Interviewer: A histidine flanked by arginines marks this site on a histidine phosphatase family protein from Bacteroidota, a family known for a catalytic histidine in a phosphate-binding pocket.

The target sequence is: MKTLTLVRHAKSAPASIGQNDFDRPLNEKGLIDATVMAQRIAGRNIPINLFVCSPALRAMQTCKAFCDVYNFDIANIVSVKKLYNAHRIVFYDIVEELNNAIDHIALFAHNPGITQFINDLVPQFSVDNMPTCGVMSVAINTKTWAKFEAAEKQLLVFDYPKNMQNL

The starting minibinder is: MKKLTTKEKKEKFLSILKELEEEYKNSDRELELVALENLKWYLEKDIDGFQVDDDFEGLIGIIAPLLSPEQAKEVIKLYKELVEEYENQ

Co-folded model of the target and the binder:
């Protein structure tokens, strides 16, 4: 049994004049939401043993907040260039090449690809838009990540900062 | 010029994106081509109004080098109008 946790980066600051999108940081609300959501997901006993992240600053800041809550050494975050503004299909490519020795993995990425990807995973689950710092975890009935697409998946959690049901 | 509806603004924006896609389809601009496809997803959503978010703003910045000066003026105008509509909901 494997677990995949999918996180859209938290709320960003508006672009400054001359600032590249890649370098846009989280705003104050985003920094707070990242820690709060990490605490909620950890409190639900969702396991994460590897953190895989888009190198964009806003995604990395979100990922580091989750690492802090999970007591994971941030030097071991796996940065994947292809996750930066990735298409839905890129998510499958990345997941299917993950290390089979690691059963519980989180990916940190961006809309719209992350919304498109999460809408593929569980029958009858869909959202119009993954919220900033939204989190989806799925259990996957497989022994290998290479079988991810075809494997049966079960929703463990879908949560986001404004979700009043989980306060 | 008469004021455009939200749908008409999205359609004008989409038309510019499709022109860029055709022009650059055989280029090595992989990041920009992905950004064009992602922007179309935002603009083609069949929902009330337009939803602006952090990633949409970033995608416009990524395609900016592909825009002519005239296209850039129109894209900036359409973006500002769509953002203002979203923020006034």
């Amino acid at each position: 049994m494997k677990t995949l946790t999918l996180v859209r980066h938290a709320k960003s600051a508006p672009a400054s004049i001359g600032q590249n999108d890649f370098d846009r940081p989280l705003n104050e609300k985003g920094l707070i939401d990242a820690t709060v959501m990490a605490q909620r997901i950890a409190g639900r006993n969702i396991p994460i043993n590897l953190f895989v992240c888009s190198p964009a600053l806003r995604a990395m800041q979100t990922c580091k907040a989750f690492c802090d809550v999970y007591n994971f050494d941030i030097a071991n975050i796996v940065s994947v260039k292809k996750l930066y503004n990735a298409h839905r299909i890129v998510f499958y490519d990345i997941v299917e090449e993950l290390n089979n020795a690691i059963d519980h993995i989180a990916l940190f990425a961006h809309n719209p690809g992350i919304t498109q990807f999460i809408n593929d995973l569980v029958p009858q689950f869909s959202v119009d838009n993954m919220p900033t710092c939204g989190v989806m975890s799925v259990a996957i009935n497989t022994k290998t990540w290479a079988k991810f697409e075809a494997a049966e998946k079960q929703l463990l959690v879908f949560d986001y900062p404004k979700n009043m049901q989980n306060l | 010029m008469k004021k455009l509806t939200t749908k008409e603004k999205k359609e004008k924006f989409l038309s510019i994106l499709k022109e860029l896609e055709e022009e650059y389809k055989n280029s090595d601009r992989e990041l920009e081509l992905v950004a064009l496809e992602n922007l179309k997803w935002y603009l083609e959503k069949d929902i009330d109004g337009f939803q602006v978010d952090d990633d949409f703003e970033g995608l416009i910045g990524i395609i900016a080098p592909l825009l002519s000066p005239e296209q850039a003026k129109e894209v900036i105008k359409l973006y500002k109008e769509l953002v203002e509509e979203y923020e006034n909901q």

How should we read what follows?

Designer: The structures and binding effects are all computed, and only experiments could confirm them. Each design is compared with the current lead, initially the starting minibinder.

Interviewer: What happens with binder Asp53 to Asn?

Designer: It is expected to reduce affinity sharply. Asp53, in a loop, forms a salt bridge with target Arg8, whereas the Asn design cannot be placed reliably on the target. Asn has a similar shape, so the negative charge is probably what matters.

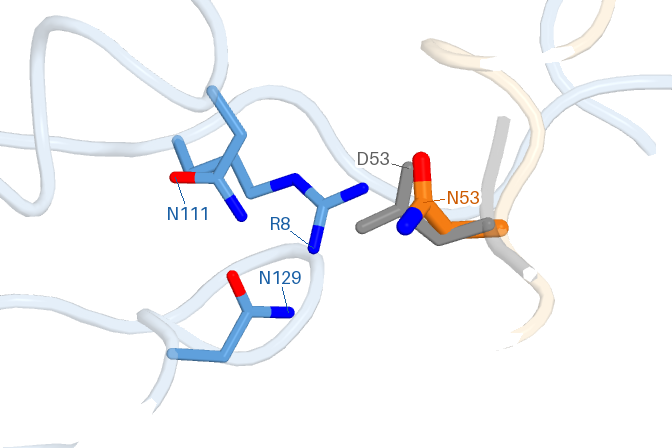
Asp53 to Asn near target Arg8, Asn111 and Asn129, with the old side chain gray, the new one orange and target residues blue. Only one of the repeated predictions is pictured each time, with dashes for its possible hydrogen bonds; some don't hold up in repeat predictions, and the text doesn't count them.

Interviewer: And Asn38 to Arg, in helix 2?

Designer: That is expected to reduce affinity. Asn38 hydrogen-bonds to the backbone of target Asn85 and rests against target Pro112. With Arg, no dependable binding arrangement emerges, perhaps because the long, charged side chain suits this spot poorly.

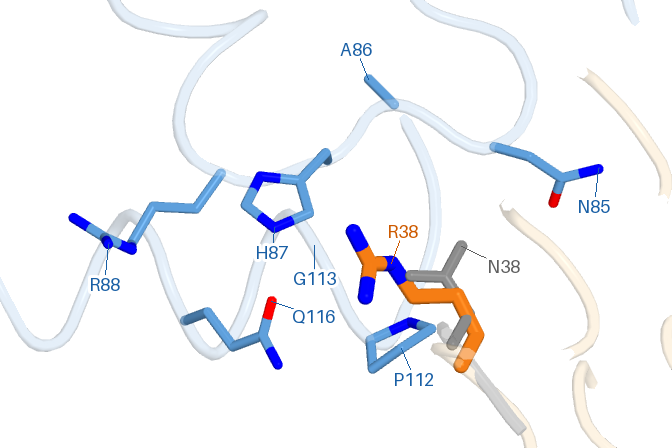
Asn38 to Arg near target Asn85, His87 and Pro112.

Interviewer: What about Leu59 to Asn, in helix 3?

Designer: This mutation is expected to enhance affinity greatly. Leu only leans on target Asn85, while Asn hydrogen-bonds to it, which suggests this polar spot prefers a polar partner. Binder Asn38 switches its bond from the backbone of Asn85 to the side chain, and binder Asp53 gains one to target Asn129. Binder Lys45 and Asp55 lose their contacts with target Asp128 and His110, respectively. This design becomes the current lead.

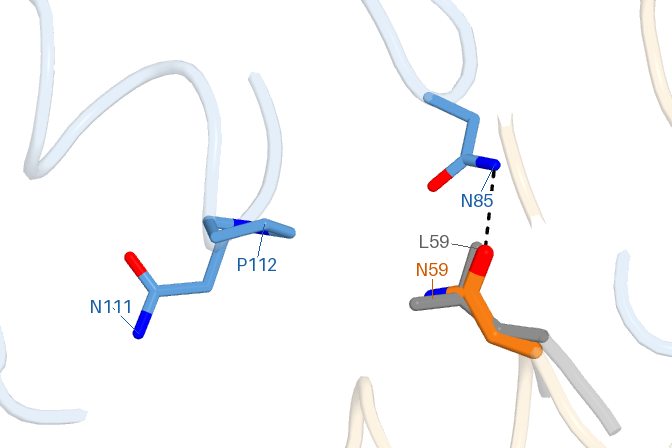
Leu59 to Asn near target Asn85, Asn111 and Pro112.

Interviewer: How does Asn26 to Gly fare?

Designer: Predicted affinity is essentially unchanged. Neither residue makes lasting contact with the target from this binder loop, and the current lead keeps Asn.

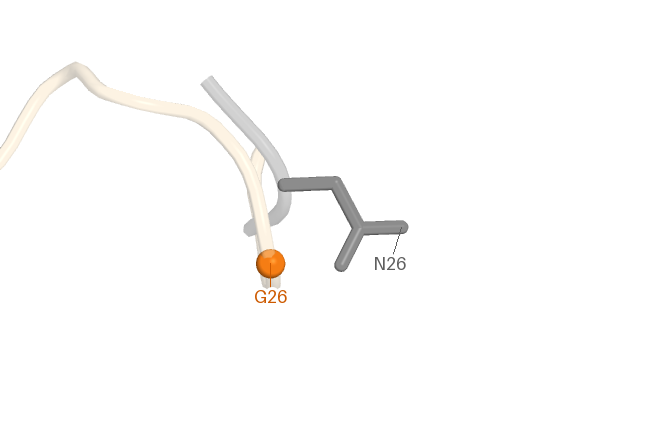
Asn26 to Gly, with no target residue close enough to show.

Interviewer: Trp41 to Ser, in helix 2?

Designer: Expect a large reduction in affinity. The broad Trp ring lies against target Pro112, Thr115 and Gln116. Ser is too small to cover that helical surface, which likely explains why its design finds no convincing placement.

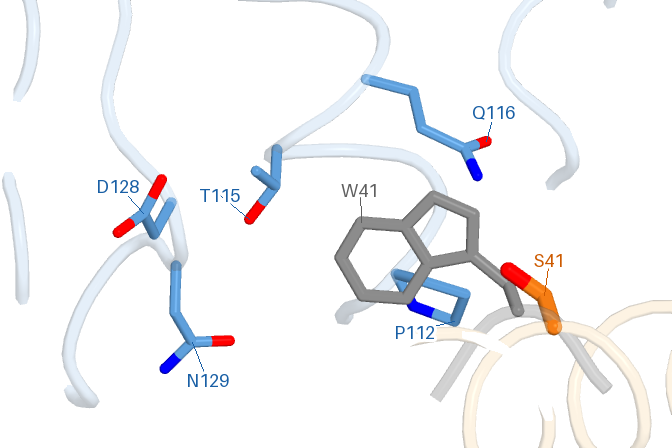
Trp41 to Ser near target Pro112, Thr115 and Gln116.

Interviewer: What does Val52 to Leu do?

Designer: It is expected to leave affinity about the same. Neither residue steadily touches the target from this loop. Binder Ile60 and Ile76 pick up contact with target Ile17, while binder Glu57 loses its salt bridge to target Arg24. Val stays.

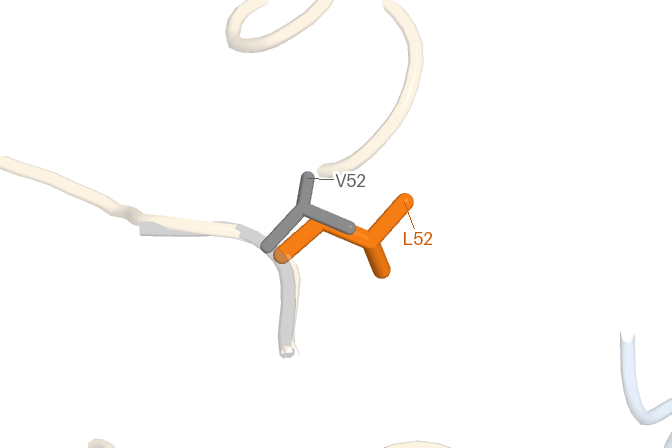
Val52 to Leu, with no target residue within drawing range.

Interviewer: And Asp54 to Met, in helix 3?

Designer: Affinity is expected to fall. Met still sits against target Lys11 and Ser12, keeps the backbone hydrogen bond to target Arg24, and reaches target Thr132. But it gives up Asp's salt bridge with Lys11 and hydrogen bond to the Ser12 backbone. Extra nonpolar contact seems a poor trade for those.

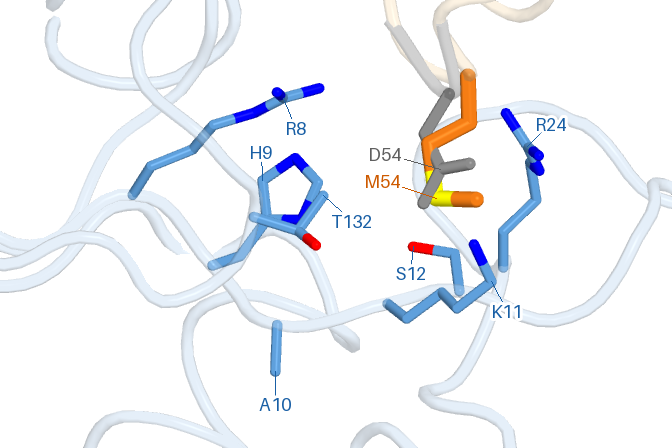
Asp54 to Met near target Lys11, Ser12, Arg24 and Thr132.

Interviewer: What about Asn38 to Asp?

Designer: That is expected to reduce affinity substantially. Asp remains against target Pro112 but loses the hydrogen bond to target Asn85, and new contacts from binder Gln51 to target Asn129 and binder Asp54 to target His9 don't compensate. Considering Arg as well, the position seems to favor a compact, neutral amide.

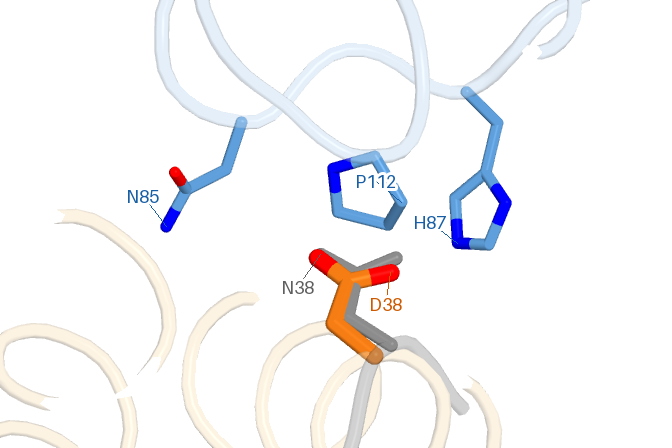
Asn38 to Asp near target Asn85, His87 and Pro112.

Interviewer: Leu31 to Ala, also in helix 2?

Designer: The mutation is expected to reduce affinity. Leu rests on target Tyr84, whereas Ala makes no steady contact, presumably being too short to reach the ring.

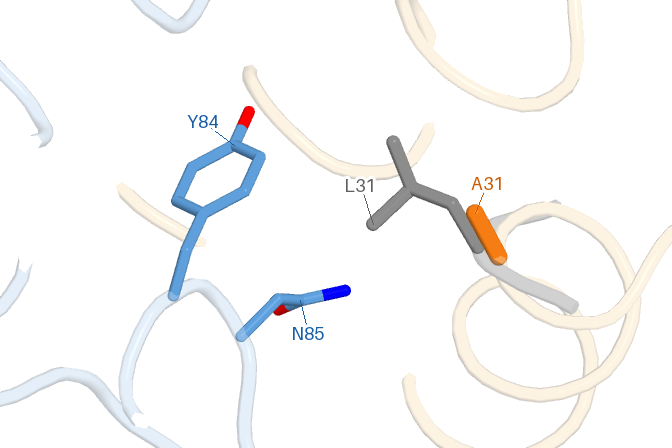
Leu31 to Ala near target Tyr84 and Asn85.

Interviewer: How about Tyr42 to Leu, on the same helix?

Designer: A steep drop in affinity is expected. Tyr lies against target Pro112, which Leu only grazes. Binder Asp53 also loses its hydrogen bond to target Asn129, though binder Lys45 regains one to the backbone of target Asp128. Aromatic faces pair well with proline, so hydrophobicity alone is probably not enough.

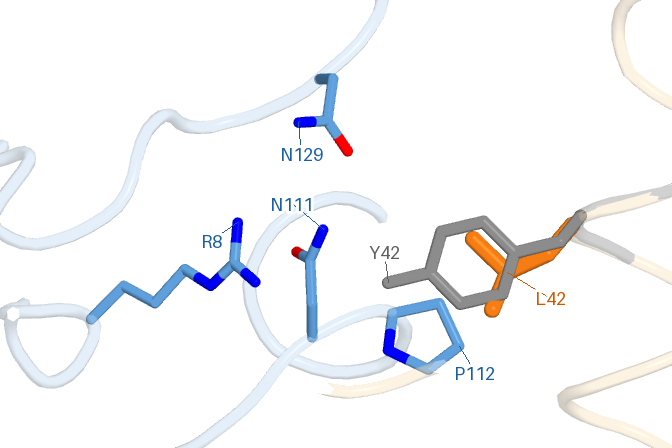
Tyr42 to Leu near target Asn111, Pro112 and Asn129.

Interviewer: What happens with Asp55 to Glu, in helix 3?

Designer: It is expected to reduce affinity greatly. Asp55 occupies the pocket, forming salt bridges with target Arg8 and Arg58 and hydrogen bonds to target His9 and the backbone of target Asn111. Glu keeps the arginines and His9 and adds target His110, but loses that backbone bond. Binder Glu57 also parts from target Arg24. The charge is the same, so the extra length likely spoils the fit.

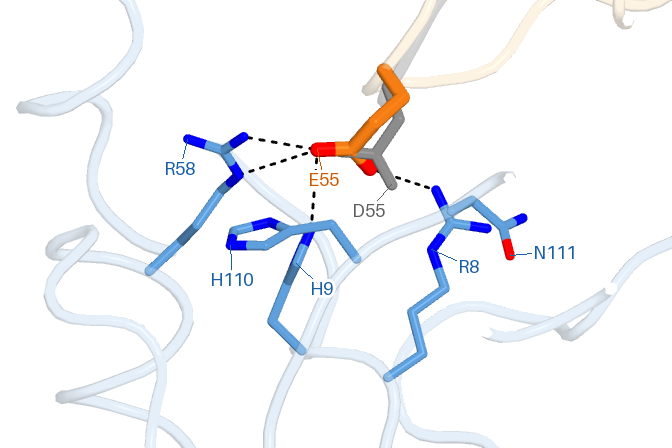
Asp55 to Glu among target Arg8, His9, Arg58, His110 and Asn111.

Interviewer: And Ile62 to Gln, further along that helix?

Designer: Here affinity is expected to be much reduced. Ile lightly brushes target Asp21, Tyr84 and Asn85, while Gln brushes only Tyr84. Binder Asn38 and Asn59 both lose their hydrogen bonds to Asn85, so Ile may be holding its neighbors in position.

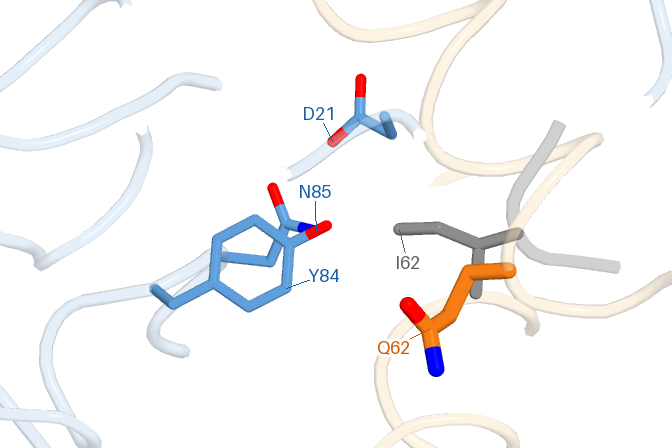
Ile62 to Gln near target Asp21, Tyr84 and Asn85.

Interviewer: What about Asp55 to His?

Designer: This is expected to reduce affinity severely. Asp's network with target Arg8, Arg58, His9 and Asn111 gives way to a design with no reliable placement. His is bulkier and lacks the negative charge. Taken with Glu, it suggests the pocket needs a side chain both short and acidic.

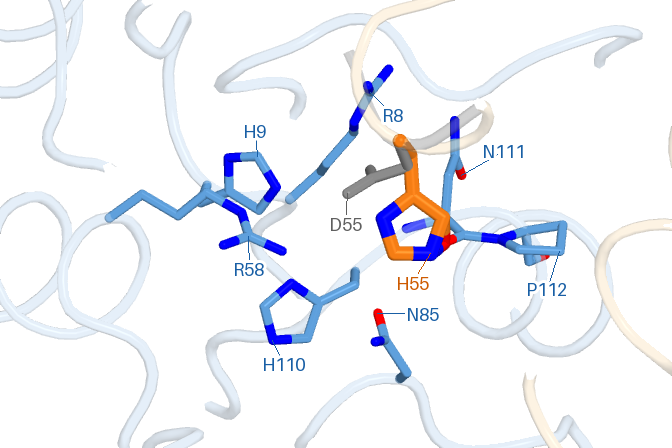
Asp55 to His among target Arg8, His9, Arg58 and Asn111.

Interviewer: Tyr79 to Lys, in helix 4?

Designer: That mutation is expected to enhance affinity. Neither residue steadily contacts the target, so the effect is presumably indirect. Binder Tyr42 gains a hydrogen bond to target Asn111, binder Ile47 settles against target Asn129, and binder Asp54 meets target Thr132, while binder Glu57 loses its salt bridge to target Arg24. The contacts don't reveal how Lys causes this. The design becomes the current lead, carrying Asn59 and Lys79.

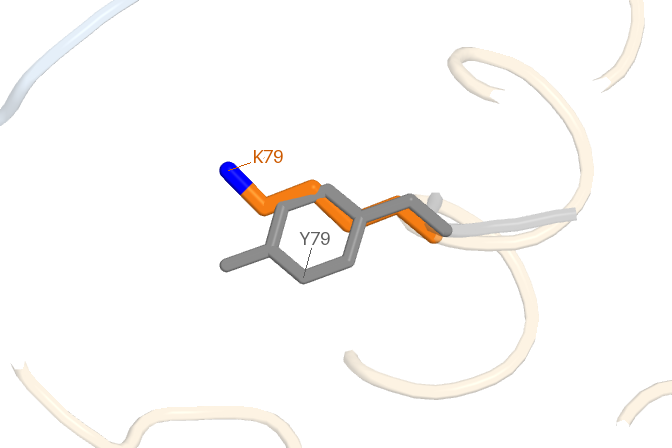
Tyr79 to Lys, with no target residue near enough to draw.

Interviewer: How does Glu57 to Asp fare, in helix 3?

Designer: Lower affinity is expected. Glu hydrogen-bonds to the backbone of target Ala15, while Asp hardly reaches that residue, probably because it is shorter. Binder Ile47 also slips off target Asn129.

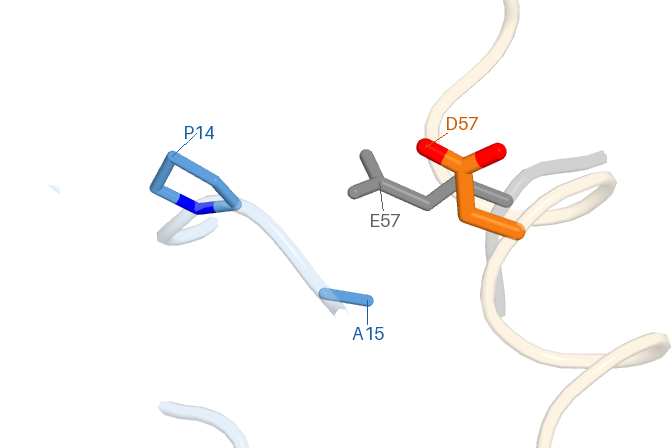
Glu57 to Asp near target Pro14 and Ala15.

Interviewer: And Gln51 to Gly?

Designer: It is expected to reduce affinity by a wide margin. Neither residue has a stable target contact. Binder Asp55 gains packing against target His9 and His110, but binder Tyr42 loses its bond to target Asn111 and binder Ile47 leaves target Asn129. Gly might loosen the loop leading to the aspartates, though the contacts don't establish that.

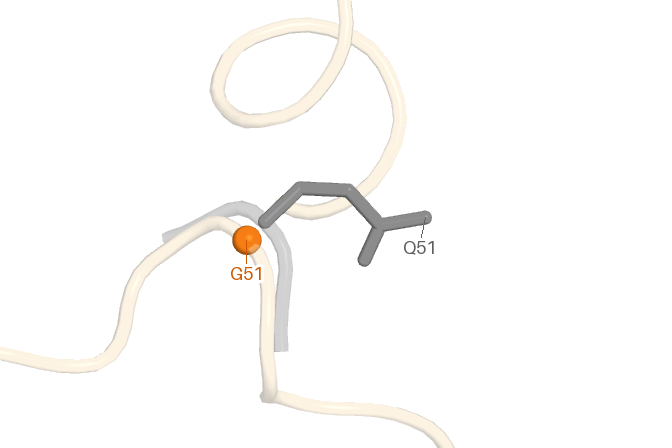
Gln51 to Gly, with no target residue close enough to show.

Interviewer: What does Val52 to Leu do in the current lead?

Designer: This time it is expected to reduce affinity. Val52 now makes a backbone hydrogen bond to target Lys11, which Leu lacks. Binder Tyr42, Ile47 and Glu57 lose their links to target Asn111, Asn129 and Ala15, respectively, although binder Lys45 bonds to the backbone of target Asp128. The mutation was neutral earlier, so its cost seems to depend on the loop having these contacts to lose.

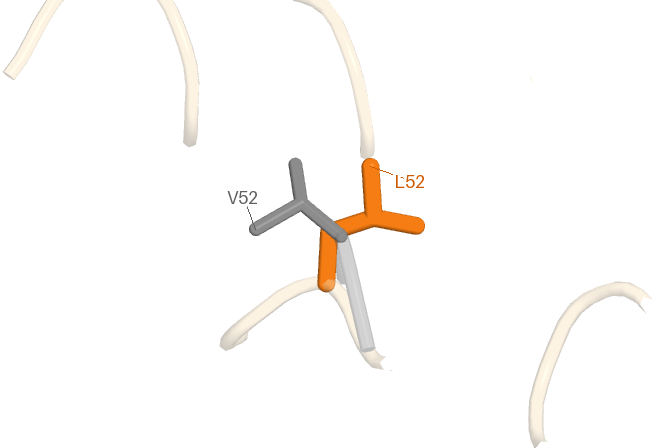
Val52 to Leu, with no target residue within drawing range.

Interviewer: What about Leu82 to Phe, in helix 4?

Designer: Affinity is expected to decline. Neither residue steadily touches the target, yet binder Tyr42 loses its hydrogen bond to target Asn111. The larger ring may disturb the binder's own packing, but the contacts leave the cause open.

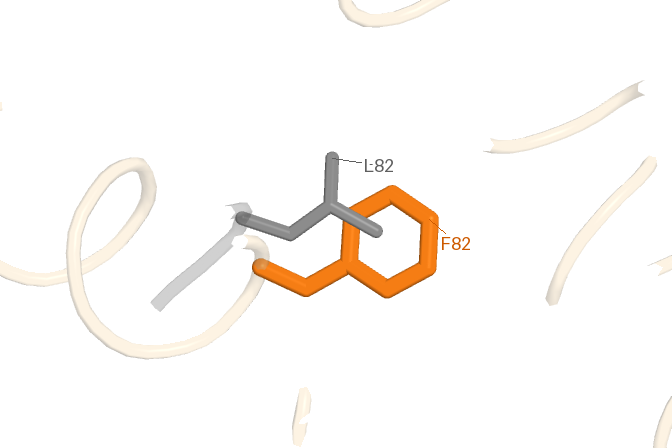
Leu82 to Phe, with no target residue near enough to draw.

Interviewer: Which design comes out best overall?

Designer: The one combining Leu59 to Asn and Tyr79 to Lys. Its interface is modelled with confidence, and it is expected to enhance affinity greatly over the start.

Its sequence is: MKKLTTKEKKEKFLSILKELEEEYKNSDRELELVALENLKWYLEKDIDGFQVDDDFEGNIGIIAPLLSPEQAKEVIKLKKELVEEYENQ

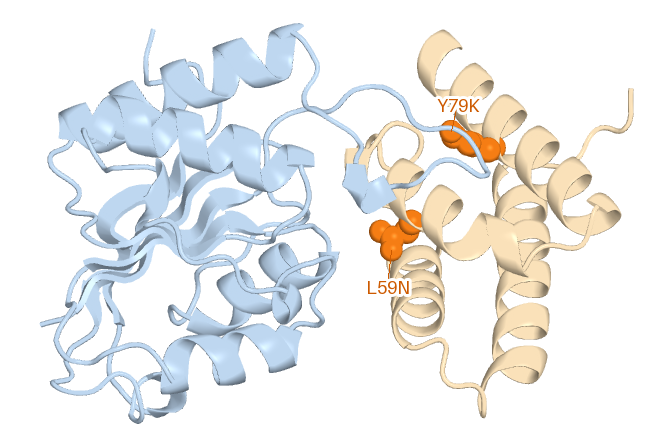
The whole final complex, with the target pale blue, the binder pale orange and the side chains that differ from the start as orange spheres.

Interviewer: So what does this target want from a binder?

Designer: The predictions favor an acidic cluster at the pocket: binder Asp53 for target Arg8, Asp54 for target Lys11, Ser12 and Arg24, and the short Asp55 for target Arg8, His9 and Arg58. Binder Glu57 supplies the longer reach to the backbone of target Ala15.

Beside the pocket, they favor aromatic Trp41 and Tyr42 on the binder, covering target Pro112, with neutral Asn38 alongside. Target Asn85 suits a hydrogen-bonding partner at binder position 59, while binder Leu31 and Ile62 provide nonpolar bulk near target Tyr84 and Asp21. Away from the interface, Lys is preferred to Tyr at binder position 79.

They argue against neutralizing the aspartates, enlarging Asp55, shortening Glu57 or Leu31, charging position 38, making position 62 polar or replacing those aromatics with smaller side chains. Gly at 51, Leu at 52 and Phe at 82 are also disfavored in the best design, so a binder side chain can matter to predicted affinity without touching the target.